Student: The target is a DUF3846 domain-containing protein from Eubacteriales: MSNENKIRILYVQPGKYPEERFVSNELHPLQQLVGGYMQAVYPWSKDKVALVCNDSGKVDGLPLNRYIEDYDVIAGNFFICGFSVEEFCSLTDKQFRYYEKLFRDPELFLPTPIGIMPMKCTPDQYKRLMQERNTANRGER

The starting design is a 68-residue minibinder: MSKIKKRIKKLGIEMTPEEEKEIEEVIEKILEKLEEDLQEQFFDLIEKYKFSDFEALREFVAFLLDFF

In silico complex, binder last:
Amino acid sequence: MSNENKIRILYVQPGKYPEERFVSNELHPLQQLVGGYMQAVYPWSKDKVALVCNDSGKVDGLPLNRYIEDYDVIAGNFFICGFSVEEFCSLTDKQFRYYEKLFRDPELFLPTPIGIMPMKCTPDQYKRLMQERNTANRGER
Amino acid sequence: MSKIKKRIKKLGIEMTPEEEKEIEEVIEKILEKLEEDLQEQFFDLIEKYKFSDFEALREFVAFLLDFF
Repeated sequence: MSNENKIRILYVQPGKYPEERFVSNELHPLQQLVGGYMQAVYPWSKDKVALVCNDSGKVDGLPLNRYIEDYDVIAGNFFICGFSVEEFCSLTDKQFRYYEKLFRDPELFLPTPIGIMPMKCTPDQYKRLMQERNTANRGER
Repeated sequence: MSKIKKRIKKLGIEMTPEEEKEIEEVIEKILEKLEEDLQEQFFDLIEKYKFSDFEALREFVAFLLDFF
């Protein structure tokens, strides 16, 4: 039986391609997606969508996910959903395709002396580079 | 002239031959860990950032080598 309260969202995780999800439009299920209290921001003023992320993601040290032009970098999981009449709603097909393309490529963030710099990569490249970094001393000699 | 040497010279940083060789060797090790598309993004990054001198460049590439 379908849940009439479910909404279509774009779900974006560090190092992964974005995914379509259908989730209950209720506080607790949505908080579980971002791993804590939600922060909703509206970086695209010409579109009726919200970006919903973890309210304390940077302070809690969650992995950096994607850079949002003219706004900030997002830490941890986030999702994109529609926004209408003061509540979250489903993405339209047009909205979903646009943001899926916008967030297609995972980003590797280089912590340089001059700041954190994103590099676009594939999930396999992200996994390999992050795993090699975590296991640098386990390389064959 | 190698691709690395050509890209380094575009940075406009005065280096002795020894310093240039040192930077080339570090960059070579970084590129060995990167596929071609990532290699180009790496060069775009260092070319866009205007390093003030050799030491600034050296610290940057040394950090990235340790990161990768």

Where do they meet?

Tutor: Mostly along a nonpolar stretch of target strands and loop, from Leu108 to Cys121, which the binder's third and fourth helices cover. Beside it, a target helix presents Gln125, Arg128, Leu129 and Arg133. Every structure and outcome here is computed, and none has been checked by experiment.

Student: What does p.Lys33Glu/p.Glu35Gln do to the binder?

Tutor: It ranks worse than the start. Binder Lys33, in helix 2, makes a backbone hydrogen bond to target Arg128, and loop residue Glu35 hydrogen-bonds to target Gln125. The mutant has no reliable pose, so whether moving the negative charge breaks these bonds is unclear.

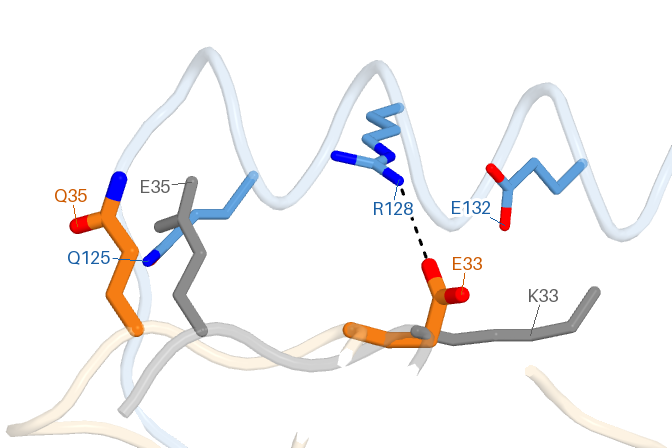
p.Lys33Glu/p.Glu35Gln near target Gln125, Arg128 and Glu132, with old side chains gray, new ones orange and target residues blue. In every panel, a dashed line is a polar contact in that particular model; the text counts only contacts that most of the models share.

Student: And p.Gln41Phe/p.Tyr49Trp?

Tutor: It is a much poorer predicted binder. In helix 3, Gln41 lies against target Met119 and hydrogen-bonds to the backbone of target Lys120, while loop residue Tyr49 rests on target Ile114. The new placement is uncertain, but phenylalanine cannot make that bond, and tryptophan needs more room.

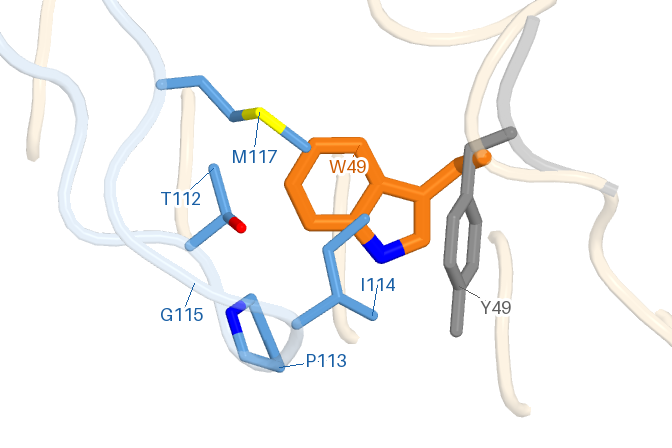
p.Tyr49Trp overlaid on the earlier pose, near target Pro113, Ile114 and Met117.

Student: What about p.Glu35Met/p.Gln41Met?

Tutor: That is predicted to destabilize the complex greatly. No dependable pose emerges. Methionine has a similar reach to both residues but lacks their polar ends, so losing the bonds to target Gln125 and Lys120 is a plausible cause.

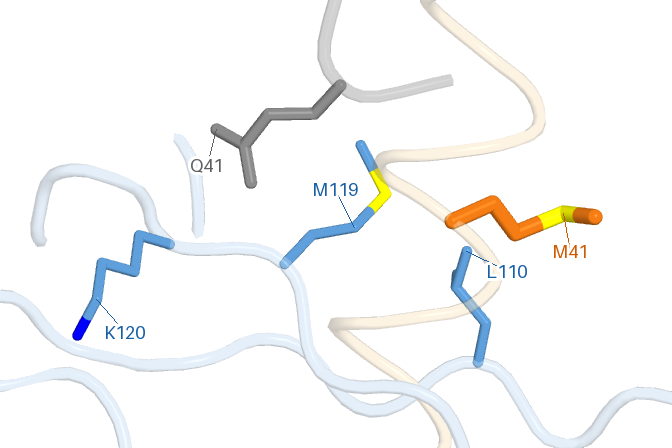
p.Gln41Met overlaid on the earlier pose, near target Leu110, Met119 and Lys120.

Student: How does p.Leu38Tyr fare?

Tutor: It is predicted to bind far worse. Leu38, in helix 3, nestles among target Met119, Cys121 and Gln125. The mutant cannot be placed with confidence, but this lone mutation suggests that a large ring with a hydroxyl fits poorly there.

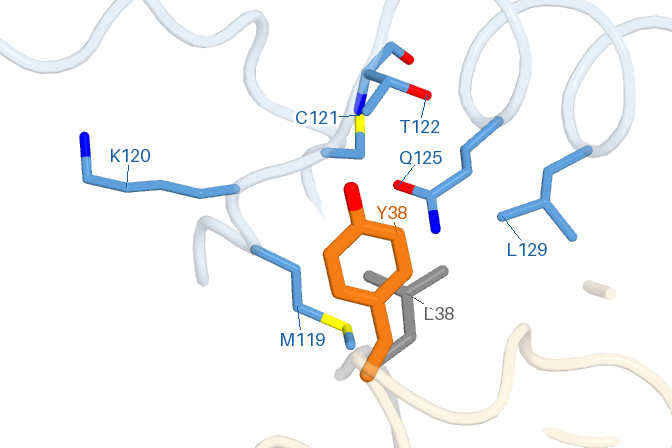
p.Leu38Tyr overlaid on the earlier pose, near target Met119, Cys121 and Gln125.

Student: And p.Asp37Asn/p.Leu38Ala?

Tutor: It ranks far worse, with no trustworthy pose. Alanine would leave much of leucine's space empty, and asparagine removes the charge from Asp37, which hydrogen-bonds to target Gln125. Either could be responsible.

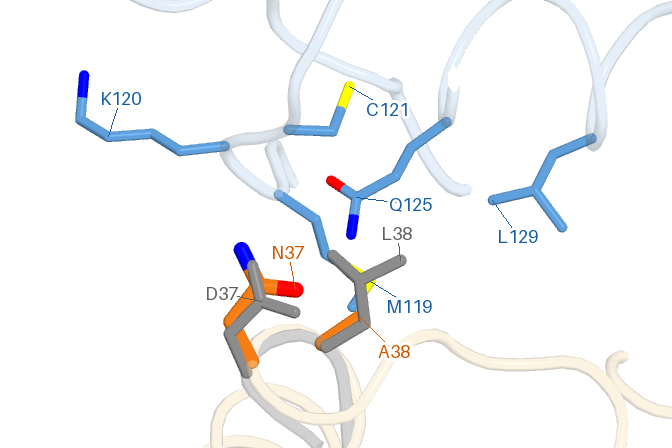
p.Asp37Asn/p.Leu38Ala overlaid on the earlier pose, near target Met119, Cys121 and Gln125.

Student: What happens with p.Leu45Met/p.Phe68Gln?

Tutor: The pair is expected to hurt. Leu45, in helix 3, touches target Met117, and the terminal Phe68 covers target Leu108, Leu110 and Leu129. Polar glutamine seems a poor partner for those leucines, though the pose is unresolved and the mutations cannot be separated.

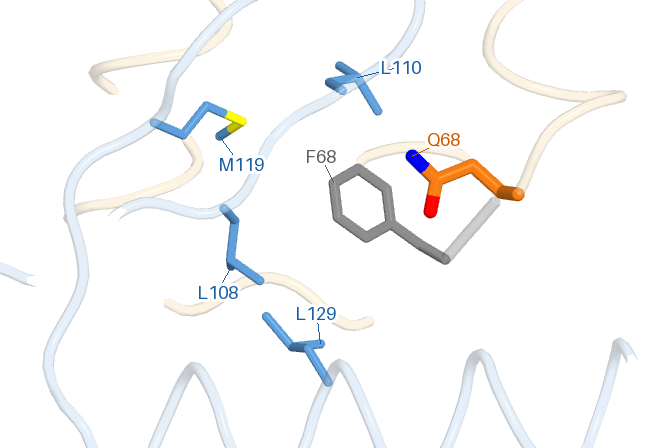
p.Phe68Gln near target Leu108, Leu110 and Leu129.

Student: And p.Lys33Phe/p.Leu38Ile?

Tutor: It is a poorer predicted binder, and its placement is doubtful. Isoleucine branches closer to the backbone than leucine and may fit differently against target Met119. Position 33 also loses a positive charge, though its backbone could in principle still bond to target Arg128.

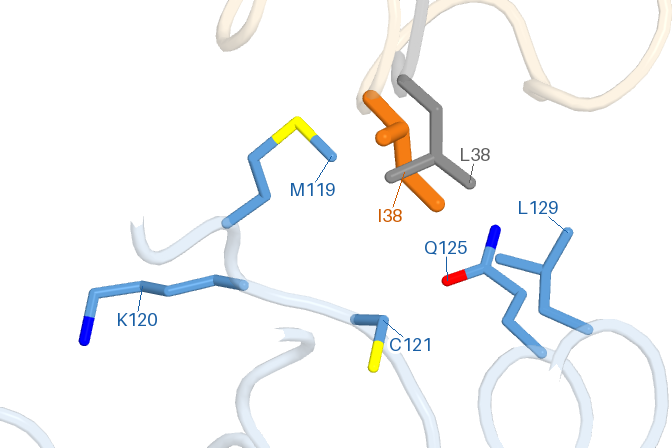
p.Leu38Ile near target Met119, Cys121 and Gln125.

Student: What about p.Leu38Phe/p.Phe68Leu?

Tutor: It ranks worse, and no convincing pose appears. Both positions stay hydrophobic, but a ring may crowd target Met119 and Cys121, while a shorter residue 68 may cover the target's leucines less well. The start remains the working design.

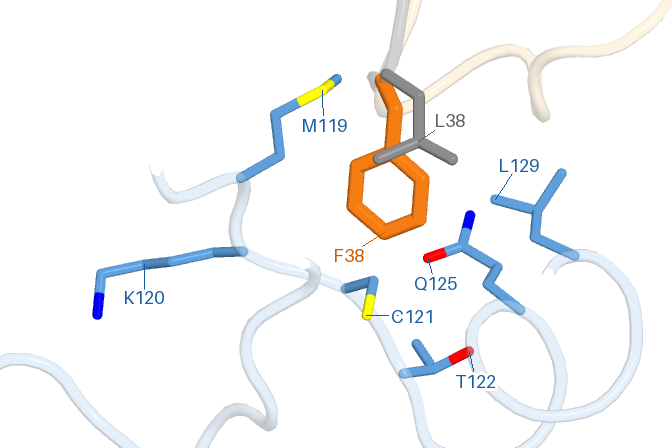
p.Leu38Phe overlaid on the earlier pose, near target Met119, Cys121 and Gln125.

Student: What does p.Phe60Met do?

Tutor: It is a better predicted binder and becomes the working design. In helix 4, Phe60 lies on target Thr112 and Pro113, whereas methionine meets Thr112 and Ile114. Binder Glu59 now touches Pro113, and binder Phe63 moves from Pro111 to Thr112 and Pro113. A flexible chain probably lets the helix settle more closely against this target loop.

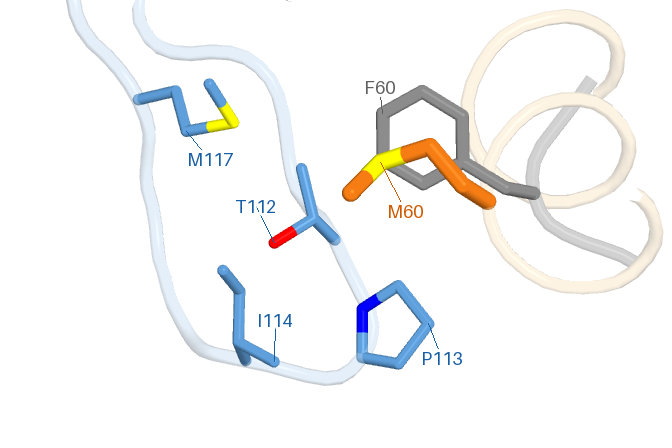
p.Phe60Met near target Thr112, Pro113 and Ile114.

Student: And p.Asp37His/p.Leu64Phe on that background?

Tutor: It is expected to hurt badly. His37 loses the hydrogen bond to target Gln125 and only grazes Thr122. Phe64, in helix 4, keeps leucine's contact with target Leu110. Binder Phe63 gains Leu110 and Pro111, but Phe67 loses Pro111, Phe68 loses Leu110, and the Lys33 bond to Arg128 disappears. The lost bond at 37 or the extra bulk at 64 may shift the binder.

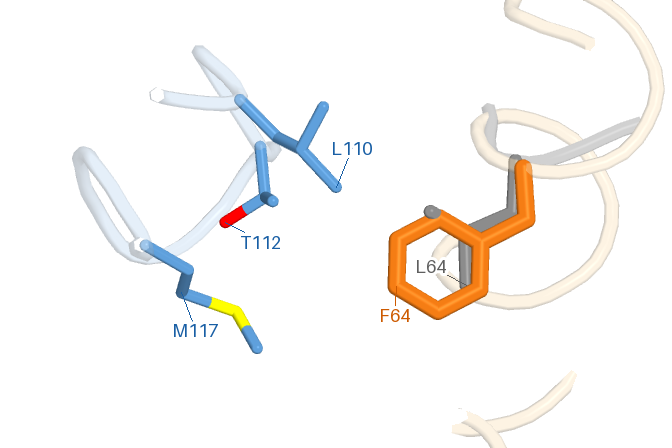
p.Leu64Phe near target Leu110, Thr112 and Met117, with the old binder overlaid on the new pose.

Student: How about p.Glu32Ala/p.Leu45Met?

Tutor: It is predicted to stabilize the complex, and both mutations carry forward. Position 32, in helix 2, has no lasting target contact either way. Met45 keeps target Met117 and also reaches Leu110, while binder Met60 picks up Pro113. Methionine's longer reach may help, though alanine could contribute by favoring a helix. This also points toward p.Phe68Gln as the problem in the earlier pairing.

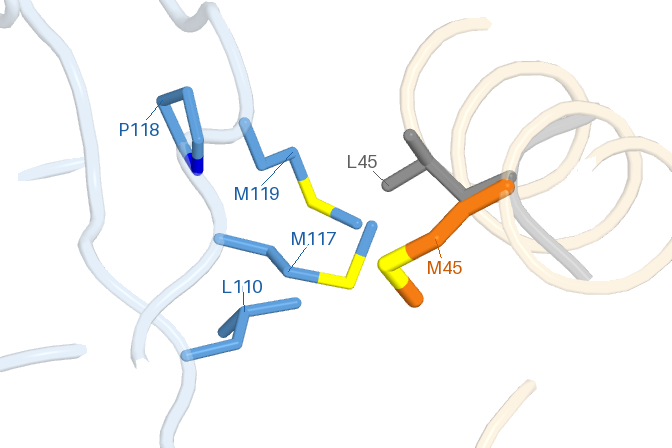
p.Leu45Met near target Leu110, Met117 and Met119.

Student: And p.Leu34Arg?

Tutor: It is predicted to bind far worse. In the working design, loop residue Leu34 leans on target Leu129, but arginine finds no steady partner. The Lys33 bond to Arg128 goes, and binder Met45 and Leu64 lose Leu110, although Phe63 gains Leu110 and Pro111. A positive charge probably suits neither the target's leucine nor its nearby arginine.

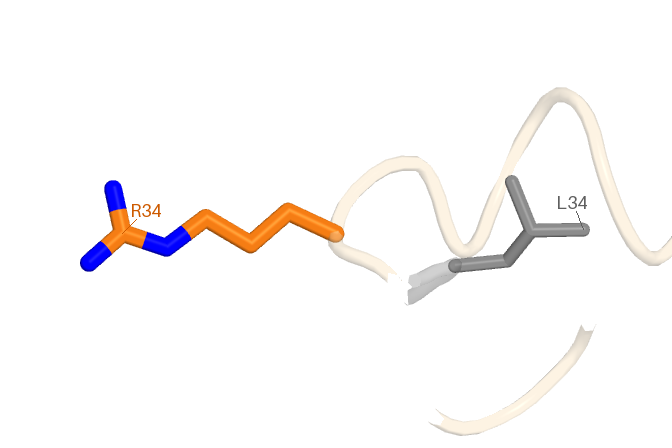
p.Leu34Arg with the old binder overlaid on the new pose and no target residue close enough to draw.

Student: What comes of p.Leu11Ile/p.Phe42Ile?

Tutor: It ranks better and becomes the working design. Position 11, in helix 1, makes no consistent target contact before or after. In helix 3, Phe42 only brushes target Met119, whereas Ile42 sits against it, and binder Phe68 now reaches it too. The smaller side chain may allow closer packing, though an indirect effect of Ile11 remains possible.

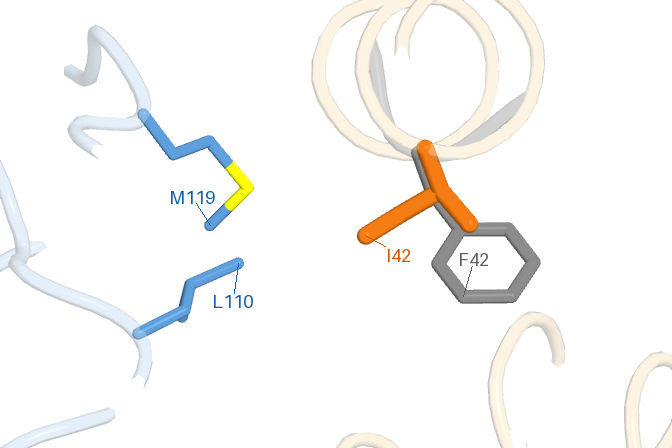
p.Phe42Ile near target Leu110 and Met119.

Student: And p.Lys50Arg?

Tutor: It ranks about the same and is not kept. This loop position stays positive, and neither residue engages the target steadily.

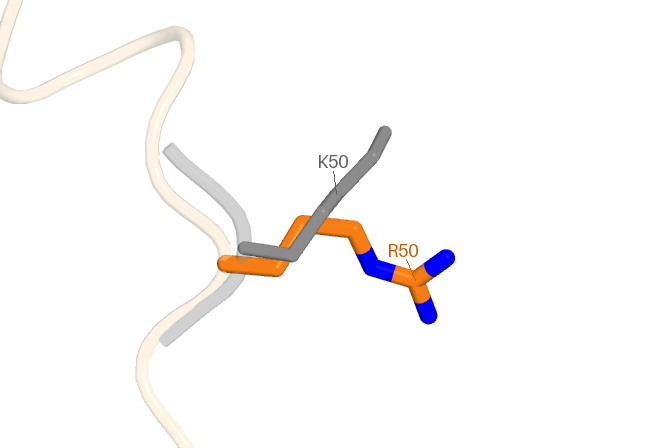
p.Lys50Arg, with no target residue close enough to draw.

Student: What about p.Lys10Glu?

Tutor: Predicted binding is essentially unchanged, so Lys10 stays. The charge reverses, but at a helix 1 position with no persistent target contact.

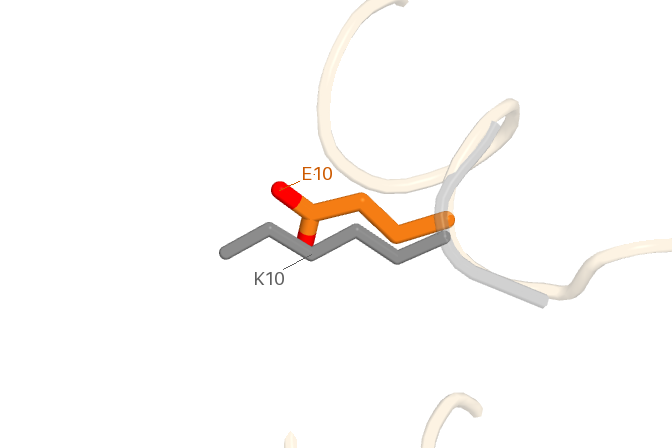
p.Lys10Glu, with no target residue close enough to draw.

Student: And p.Glu35Trp/p.Ile42Phe?

Tutor: It is a much poorer predicted binder. In the working design, Glu35 forms a salt bridge with target Arg128 as well as its hydrogen bond to Gln125. Tryptophan lies across Gln125, Arg128 and Leu129 but makes neither bond, and Phe42 again scarcely meets Met119. Binder Lys33 loses its bond to Arg128, Phe67 loses Leu108, and Phe68 loses Met119. Added surface apparently cannot offset these losses, though both mutations may share the blame.

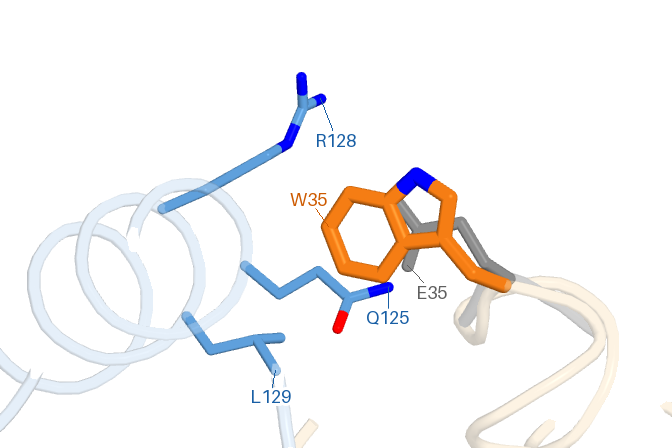
p.Glu35Trp near target Gln125, Arg128 and Leu129.

Student: Which design is best overall?

Tutor: The one carrying p.Leu11Ile/p.Glu32Ala/p.Phe42Ile/p.Leu45Met/p.Phe60Met. It ranks far better than the start, with a confidently predicted interface, although there Met45 keeps target Met117 without the Leu110 contact.

Its sequence is: MSKIKKRIKKIGIEMTPEEEKEIEEVIEKILAKLEEDLQEQIFDMIEKYKFSDFEALREMVAFLLDFF

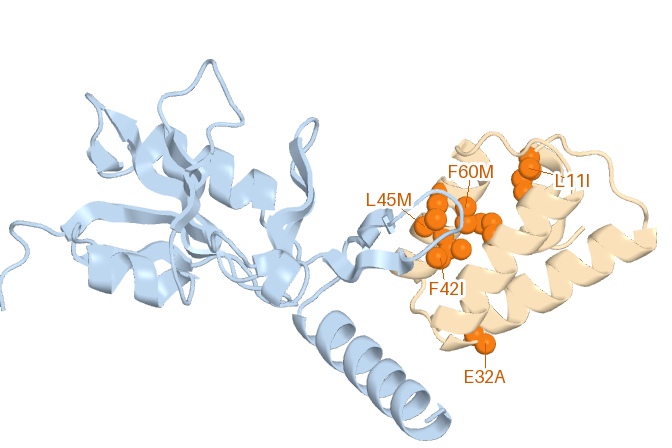
The final complex, with the target pale blue, the binder pale orange and side chains that differ from the start as orange spheres.

Student: So what does this target want from a binder?

Tutor: The predictions favor well-fitted hydrophobic side chains with a polar rim. On the binder, that means Leu34 against target Leu129, Leu38 against Met119 and Cys121, and flexible Met60 on the Thr112 to Ile114 loop, each supported by a single mutation. Ile42 on Met119 and Met45 on Met117 are favored too, on paired evidence. Tyr49, Phe63, Leu64, Phe67 and Phe68 complete the nonpolar cover.

At the rim, the predictions favor acidic Glu35 and Asp37 facing target Gln125, with Glu35 and the Lys33 backbone also holding Arg128, and the Gln41 amide bonding to the Lys120 backbone. They disfavor arginine at 34 and tyrosine at 38. Less certainly, they argue against other shapes at 38, rings at 42 or 64, a polar residue at 68, and trading the rim's hydrogen bonds for hydrophobic bulk.